# Fitting a nanobody to ribosomal protein uS8

The binder covers a patch of helix, strand and loop on small ribosomal subunit protein uS8 from Candidatus Levybacteria. A run of glutamates ends a helix there, with nonpolar side chains and lysines nearby.

Target sequence: MNYPVGDFLIRIKNAYMAGKKEVVAPSSKNILAISKILEEEGYIKKTKENKEERKIIVELSYSGRIPALSDVKLVSKPSVHEYFGKRKLMRATRAHGISVVTTNKGIMTSKKARSIGVGGELICHIS

Starting nanobody: QVQLQESGGGLVQAGGSLRLSCAASGQTFRLKGMGWFRQAPGKEREFVALINLVNDKTYYADSVQGRFTISRDNAETTVYLQMNSLKPEDTAVYYCAAGFLGNRREAEEMEYWGQGTQVTVSS

Folding the sequences together gives this model.
Amino acid sequence: MNYPVGDFLIRIKNAYMAGKKEVVAPSSKNILAISKILEEEGYIKKTKENKEERKIIVELSYSGRIPALSDVKLVSKPSVHEYFGKRKLMRATRAHGISVVTTNKGIMTSKKARSIGVGGELICHIS
Amino acid sequence: QVQLQESGGGLVQAGGSLRLSCAASGQTFRLKGMGWFRQAPGKEREFVALINLVNDKTYYADSVQGRFTISRDNAETTVYLQMNSLKPEDTAVYYCAAGFLGNRREAEEMEYWGQGTQVTVSS
């Protein structure tokens, strides 16, 4: 597996399905960025970085027994679309959940990419 | 479904304080953000405050920063808005709102709304 961001996201999904309280993963700029997006959107409780060991610790969150993250859908091929149009963004918003894109300014939600006017490639959908 | 019930509104003199409460009931397990919007007559509904129900991070409109504090009950899905140093321009109907994302502060991104509670600040 040569897709560290995808592996990280699947590890989070699997940990939730197993009822775990935390996930330890290798730290990288991209993994930190996507972990912070999950935290800000409410899919995980907290991201802790151990810079000495180059690890991150992701604290998971449940409401009772219900995970804060239900699903991750990795895109099998990166999208080559430059920018999400208003109509596509509205449909994503209505379905709840987020789309995460990689851009020349970093990994961000499609909402943020639209607000700052950058295009990017779709990484995943999270719900 | 989720139902939101506000309480705590009323009439207060400028410089005074009020505390609003919002209790969420029903299937609240998917809620990740709860907060408050307000609407004065003839104006658009505007954001006031939000708390992320997963990590407790808080967000405030510039106009209330430092005067209002949002908080929640750890055991229940209830949020509070402590409003201090109230001004006549804070007069509005205050609406509780809740949604499925923890950092969204636009009205159109909120999934559920309360019926509103009137706050009136007299000079």

Every structure and outcome here reflects a prediction model's view of the interface, and none comes from a laboratory measurement. Residues are numbered sequentially along each chain, not by an antibody scheme.

At the start, the binder's CDR1 loop meets target G42, Y43, I66, A68 and H96. CDR2 lies against target E39, E40, G42 and K45, while CDR3 reaches target E40, E41, Y43, H96, I98 and K111. Each variant is made from the working design, the best so far, and compared with it.

## The base of CDR3 and the CDR1 loop

Is the G99S variant a gain, a loss or neutral for predicted binding?

Result: A gain, and G99S enters the working design. Neither glycine nor serine at this CDR3 position contacts the target steadily, and binder R30 loses its hydrogen bond to target H96. The contacts do not explain the improvement.

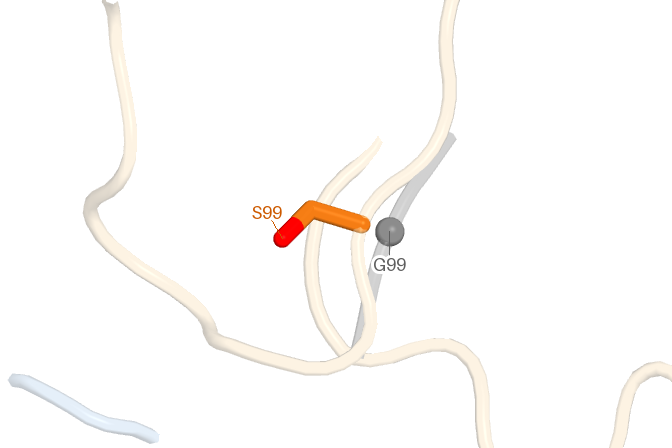
G99S, with no target residue near enough to draw; close-ups show the old side chain in gray, the new in orange and target residues in blue. Throughout, dashed lines are the polar contacts of just the one model drawn; the text goes by what most predictions agree on, which may be fewer bonds.

Can the K32R variant out-bind the working design in the model?

Result: No, it roughly ties, so K32 stays. This CDR1 lysine rests against target G42, Y43 and A68 and hydrogen-bonds to the A68 backbone. Arginine keeps most of this, trading the packing on A68 for a bond to the G42 backbone. Either long, positive side chain seems to suit the site.

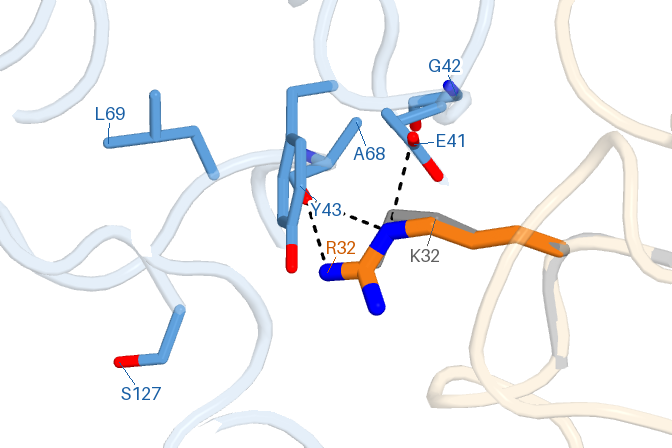
K32R beside target G42, Y43 and A68.

Suppose R30S is introduced. What happens to predicted binding?

Result: It stays put, and R30 is retained. In the working design this CDR1 arginine only grazes target H96, so serine, which has no lasting contact, probably gives up little.

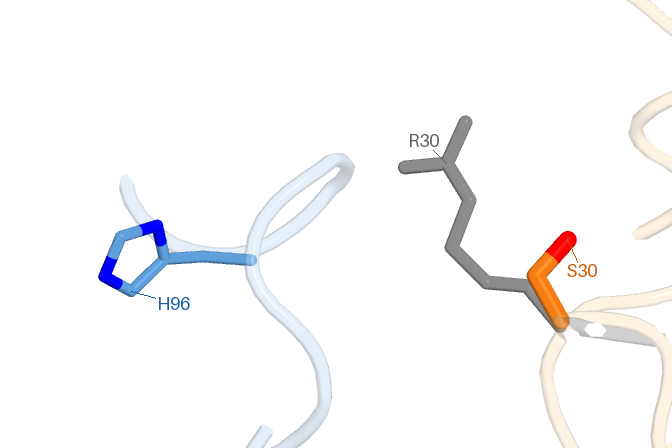
R30S with target H96.

## CDR2 at the end of the target helix

For modelled binding, is N55Y a gain, a loss or neutral?

Result: A large loss. Binder N55 hydrogen-bonds to the backbone of target E39, whereas with tyrosine the model cannot place the binder reliably. The ring may be too bulky for a site that a short amide fits.

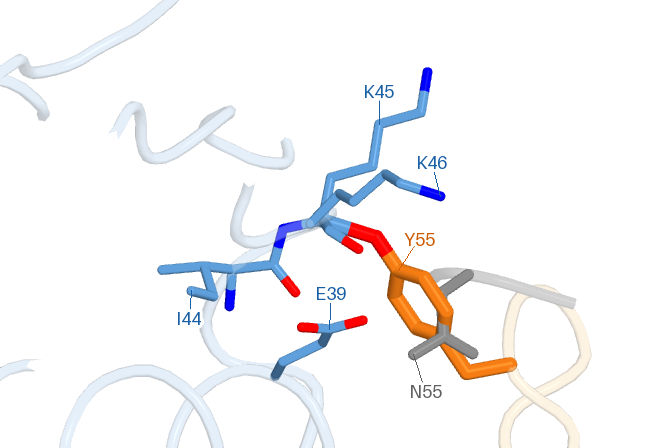
N55Y near target E39, I44 and K45.

Is the V54I variant predicted to out-bind the working design?

Result: No, they are about level, and V54 stays. Both side chains sit against target G42 and K45. There appears to be room for an extra carbon, but no reward for it.

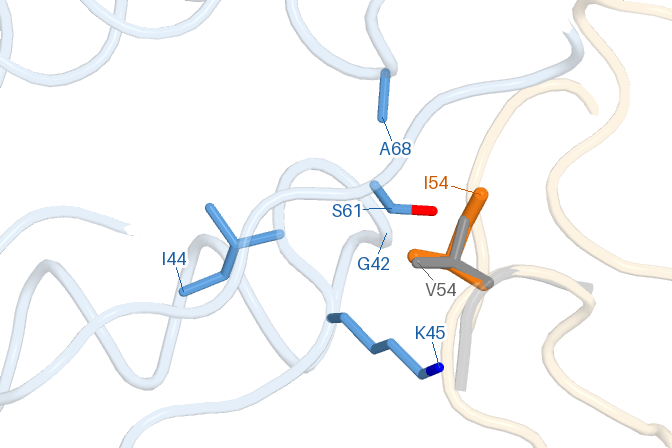
V54I with target G42, K45 and their neighbours.

How does computed binding respond to N52F?

Result: It decreases sharply. Binder N52 hydrogen-bonds to the backbone of target E40, and the variant has no dependable pose. Phenylalanine's side chain cannot form that bond and may also crowd the helix.

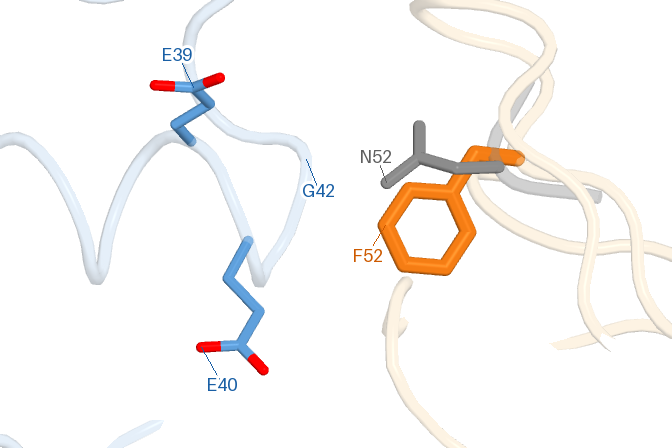
N52F beside target E39, E40 and G42.

## The middle of CDR3

Does L101R count as a predicted gain, a loss or neutral?

Result: A large loss. Binder L101 nestles against target Y43 and I98, and with arginine the binder's placement becomes uncertain. A likely reason is the cost of moving a charge out of water and against largely nonpolar side chains.

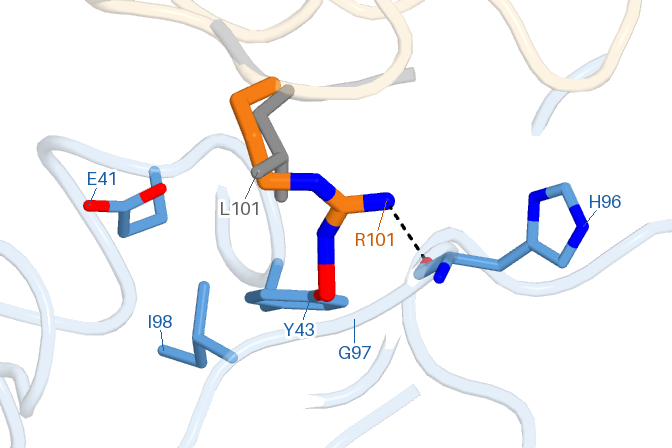
L101R among target E41, Y43, G97 and I98.

Can the G102R variant beat the working design's predicted binding?

Result: No, it falls far short. Binder G102 makes a backbone-to-backbone hydrogen bond with target E41, while the variant yields no trustworthy pose. Main chains this close may leave no space for a side chain, even one opposite in charge to the nearby glutamates.

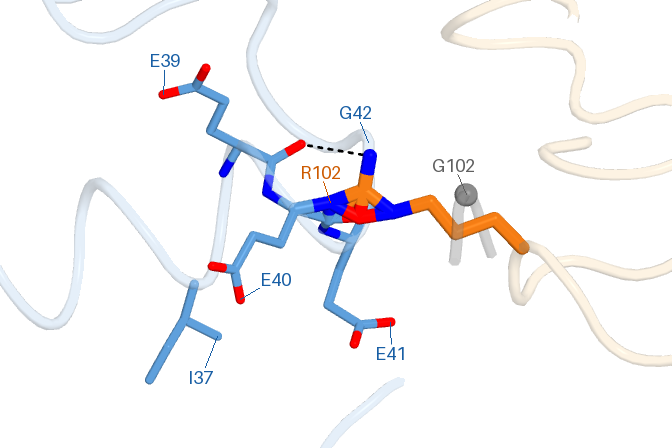
G102R with target E39, E40, E41 and G42.

If N103G is introduced, what happens to modelled binding?

Result: It increases, and N103G joins G99S in the working design. Asparagine lies against target E40 and E41, whereas glycine bonds through its own backbone to that of E40. Removing the side chain plausibly lets the loop bend or approach enough to form this hydrogen bond.

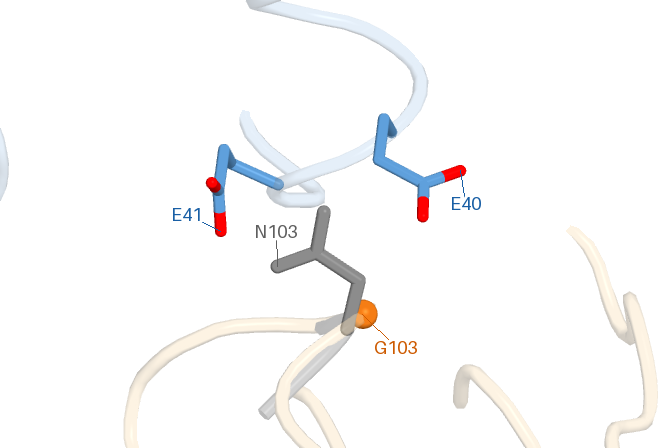
N103G beside target E40 and E41.

## Around the target's glutamates

Is N55R a gain, a loss or neutral for computed binding?

Result: A loss. Arginine replaces the hydrogen bond to the target E39 backbone with a salt bridge to E39, a bond to the target K45 backbone and packing against both. Meanwhile, binder K57 loses a salt bridge with target E40. As with tyrosine, a larger residue here seems to disturb the fit of CDR2, despite the new contacts.

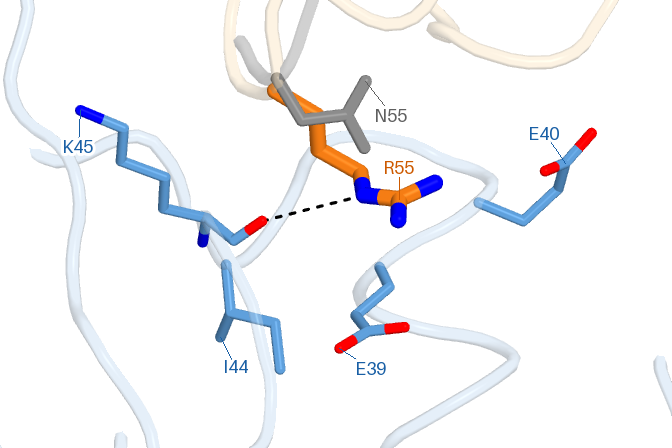
N55R with target E39, E40 and K45.

Is the R104I variant expected to out-bind the working design?

Result: No, it comes out about even, so R104 remains. Arginine forms a salt bridge with target E41 but sits near the positive target K111, and isoleucine only brushes them. In the variant, binder L101 gains packing and G103 a backbone hydrogen bond with target E41, while binder E106 pairs with target K111. These additions, and relief from repulsion, may offset the missing bridge.

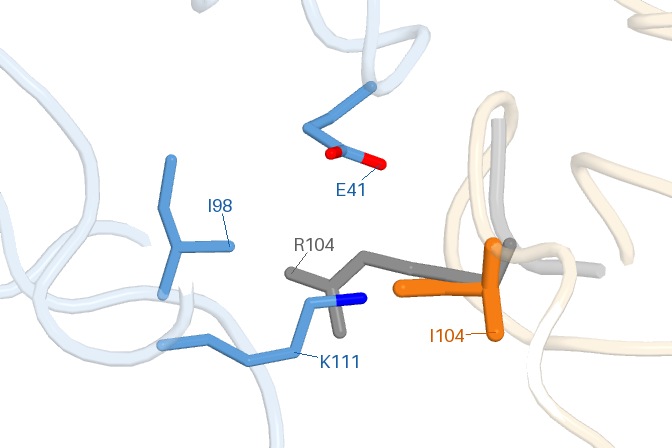
R104I near target E41, I98 and K111.

Suppose the substitution is G102Y. What happens to predicted binding?

Result: It drops steeply. Glycine bonds to the backbone of target E41, but with tyrosine the model finds no convincing arrangement. Arginine and tyrosine differ in chemistry yet fare alike, which suggests a need for glycine's small size or backbone flexibility.

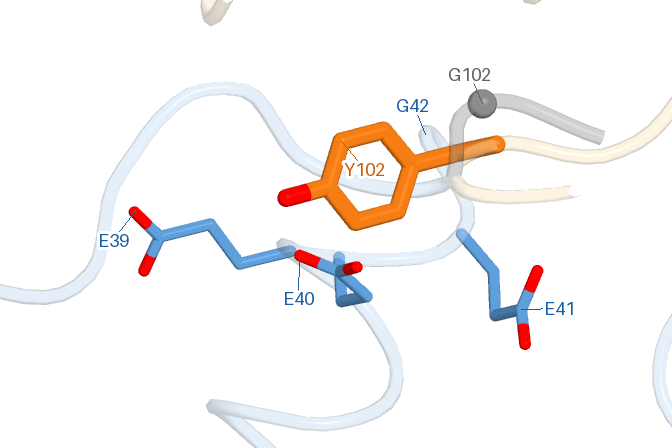
The G102Y variant laid onto the earlier design's pose, with target E39, E40, E41 and G42.

Which label fits the modelled binding of G103F: gain, loss or neutral?

Result: Loss. Phenylalanine leans on target E40 but gives up glycine's backbone hydrogen bond. Binder K57 also loses its salt bridge, and binder Y59 its hydrogen bond, to that glutamate. Together with the asparagine result, this suggests that backbone bonding is worth more here than side-chain packing.

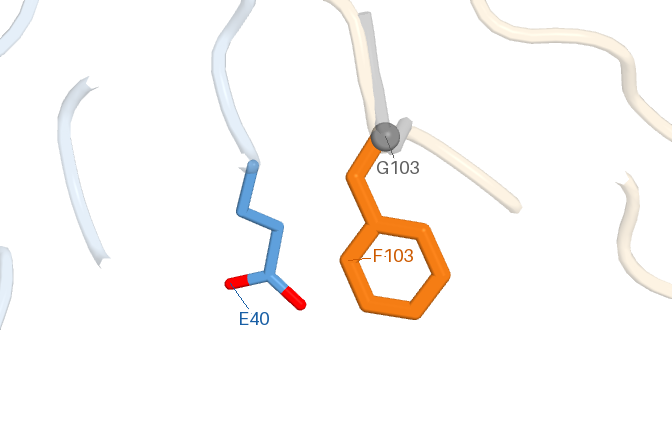
G103F beside target E40.

Can the Y59D variant out-bind the working design in the prediction?

Result: No, it falls short. This CDR2 tyrosine lies against target E40 and hydrogen-bonds to it. Aspartate makes no stable contact, and the bridge from binder K57 to E40 disappears too. A short, negative side chain is probably a poor partner for the glutamate.

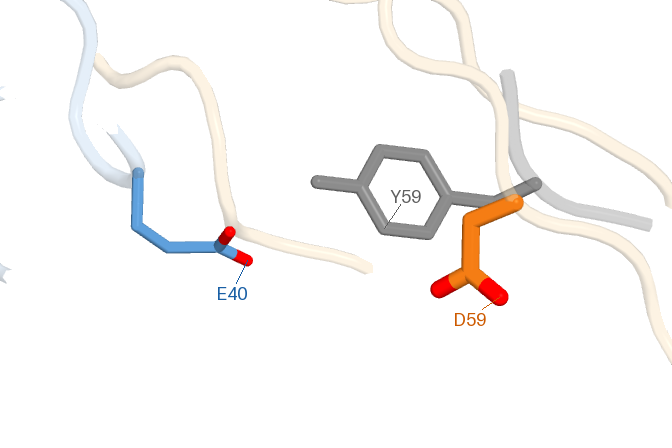
Y59D with target E40.

## CDR1 and CDR2 against the target's loops

What does introducing R30Q do to computed binding?

Result: It stays about the same, and R30 is kept. Arginine's glancing contact with target H96 goes, and glutamine adds nothing steady. Like the serine variant, this suggests that the position contributes little.

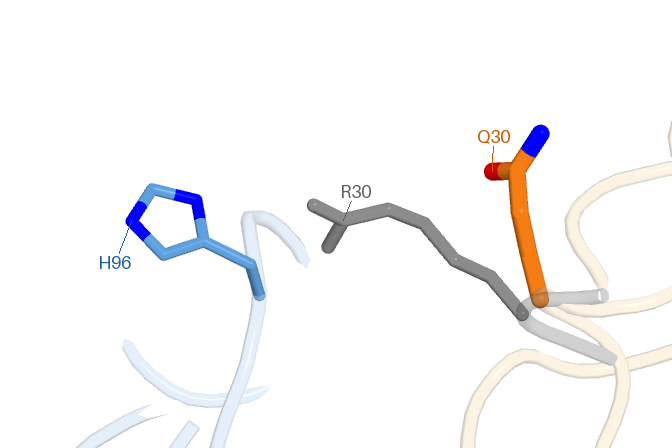
R30Q with target H96.

Is V54E predicted to be a gain, a loss or neutral?

Result: A large loss. Glutamate keeps valine's contact with target K45, leaves target G42 and hydrogen-bonds to target S61, and the binder shifts. Binder R30 gains hydrogen bonds to target S63, and binder K32 bonds to the target Y62 backbone. However, binder F29 comes off target I66, and K32 no longer packs against target G42 and Y43. Since isoleucine is tolerated, a nonpolar residue here may help hold the original pose.

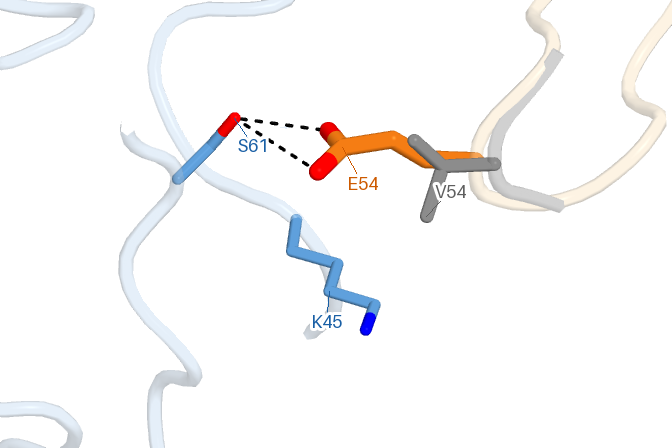
V54E with target K45 and S61, the old binder laid onto the new pose.

## The charged stretch of CDR3

Can the R105T variant surpass the working design in modelled binding?

Result: No, it falls behind. Binder R105 has only marginal contact with target E40, and threonine has no persistent contact. That difference hardly explains the loss, although longer-range attraction to the acidic patch could matter.

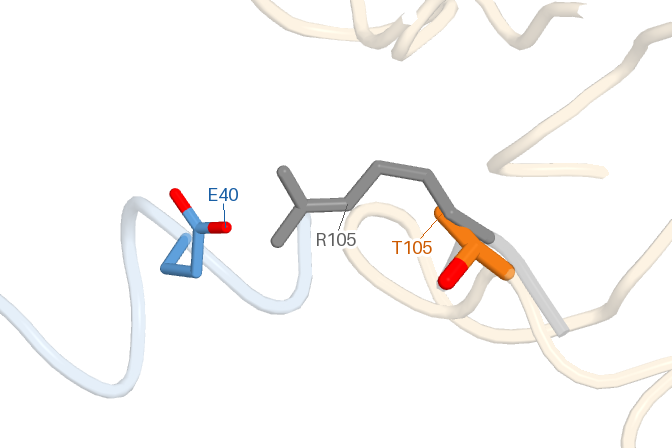
R105T near target E40.

With E109D introduced, what happens to predicted binding?

Result: It increases, and E109D is carried forward. Both acids press against target K111 and form a salt bridge with it, but in the variant binder E108 also pairs with that lysine. The shorter aspartate may position the loop so that its neighbour can reach.

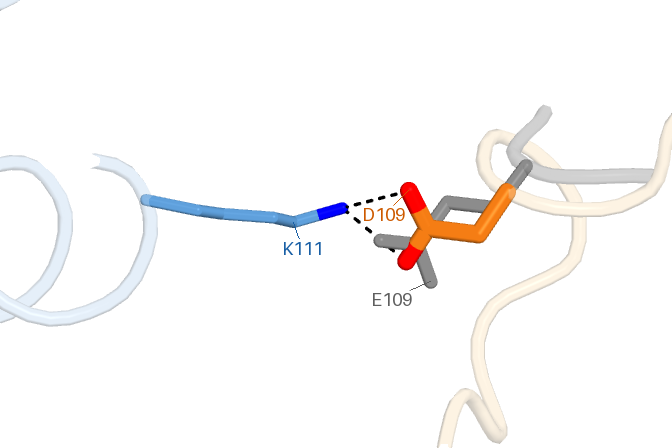
E109D beside target K111.

## The whole interface

The best design overall carries G99S, N103G and E109D. It is predicted to bind far better than the starting nanobody, and its interface is modelled with confidence.

Final sequence: QVQLQESGGGLVQAGGSLRLSCAASGQTFRLKGMGWFRQAPGKEREFVALINLVNDKTYYADSVQGRFTISRDNAETTVYLQMNSLKPEDTAVYYCAASFLGGRREAEDMEYWGQGTQVTVSS

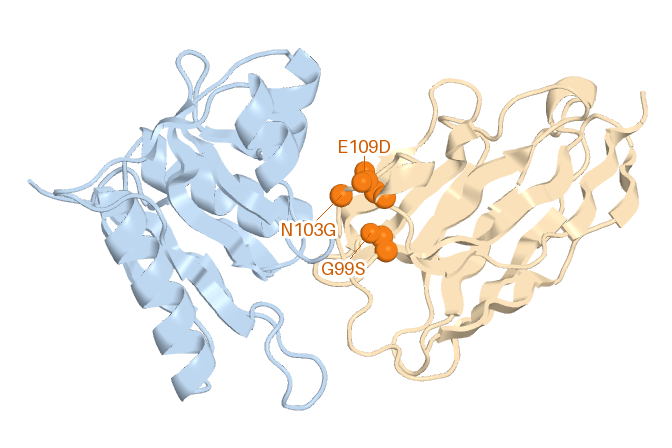
The final complex, with the target in pale blue, the binder in pale orange and side chains that differ from the start as orange spheres.

The predictions favor a binder that grips the backbone at the end of the target's acidic helix. That means short amides at binder N52 and N55, and glycines at 102 and 103. Around them, binder K57, Y59 and R105 offer positive charge or a hydroxyl to target E40.

They also favor nonpolar side chains at binder 54, against target G42 and K45, and at 101, against target Y43, G97 and I98. Lysine or arginine serves at binder 32, and F29 covers target I66, though it is never varied. Binder D109, with E108 alongside, suits target K111. Serine is preferred to glycine at binder 99 for unclear reasons, while 30 and 104 tolerate the substitutions tried.

In the binder, the predictions argue against bulk at 52, 55, 102 and 103, acids at 54 and 59, arginine at 101 and threonine at 105. New contacts are not favored when they come at the expense of the close fit around the target's glutamates and adjoining loop.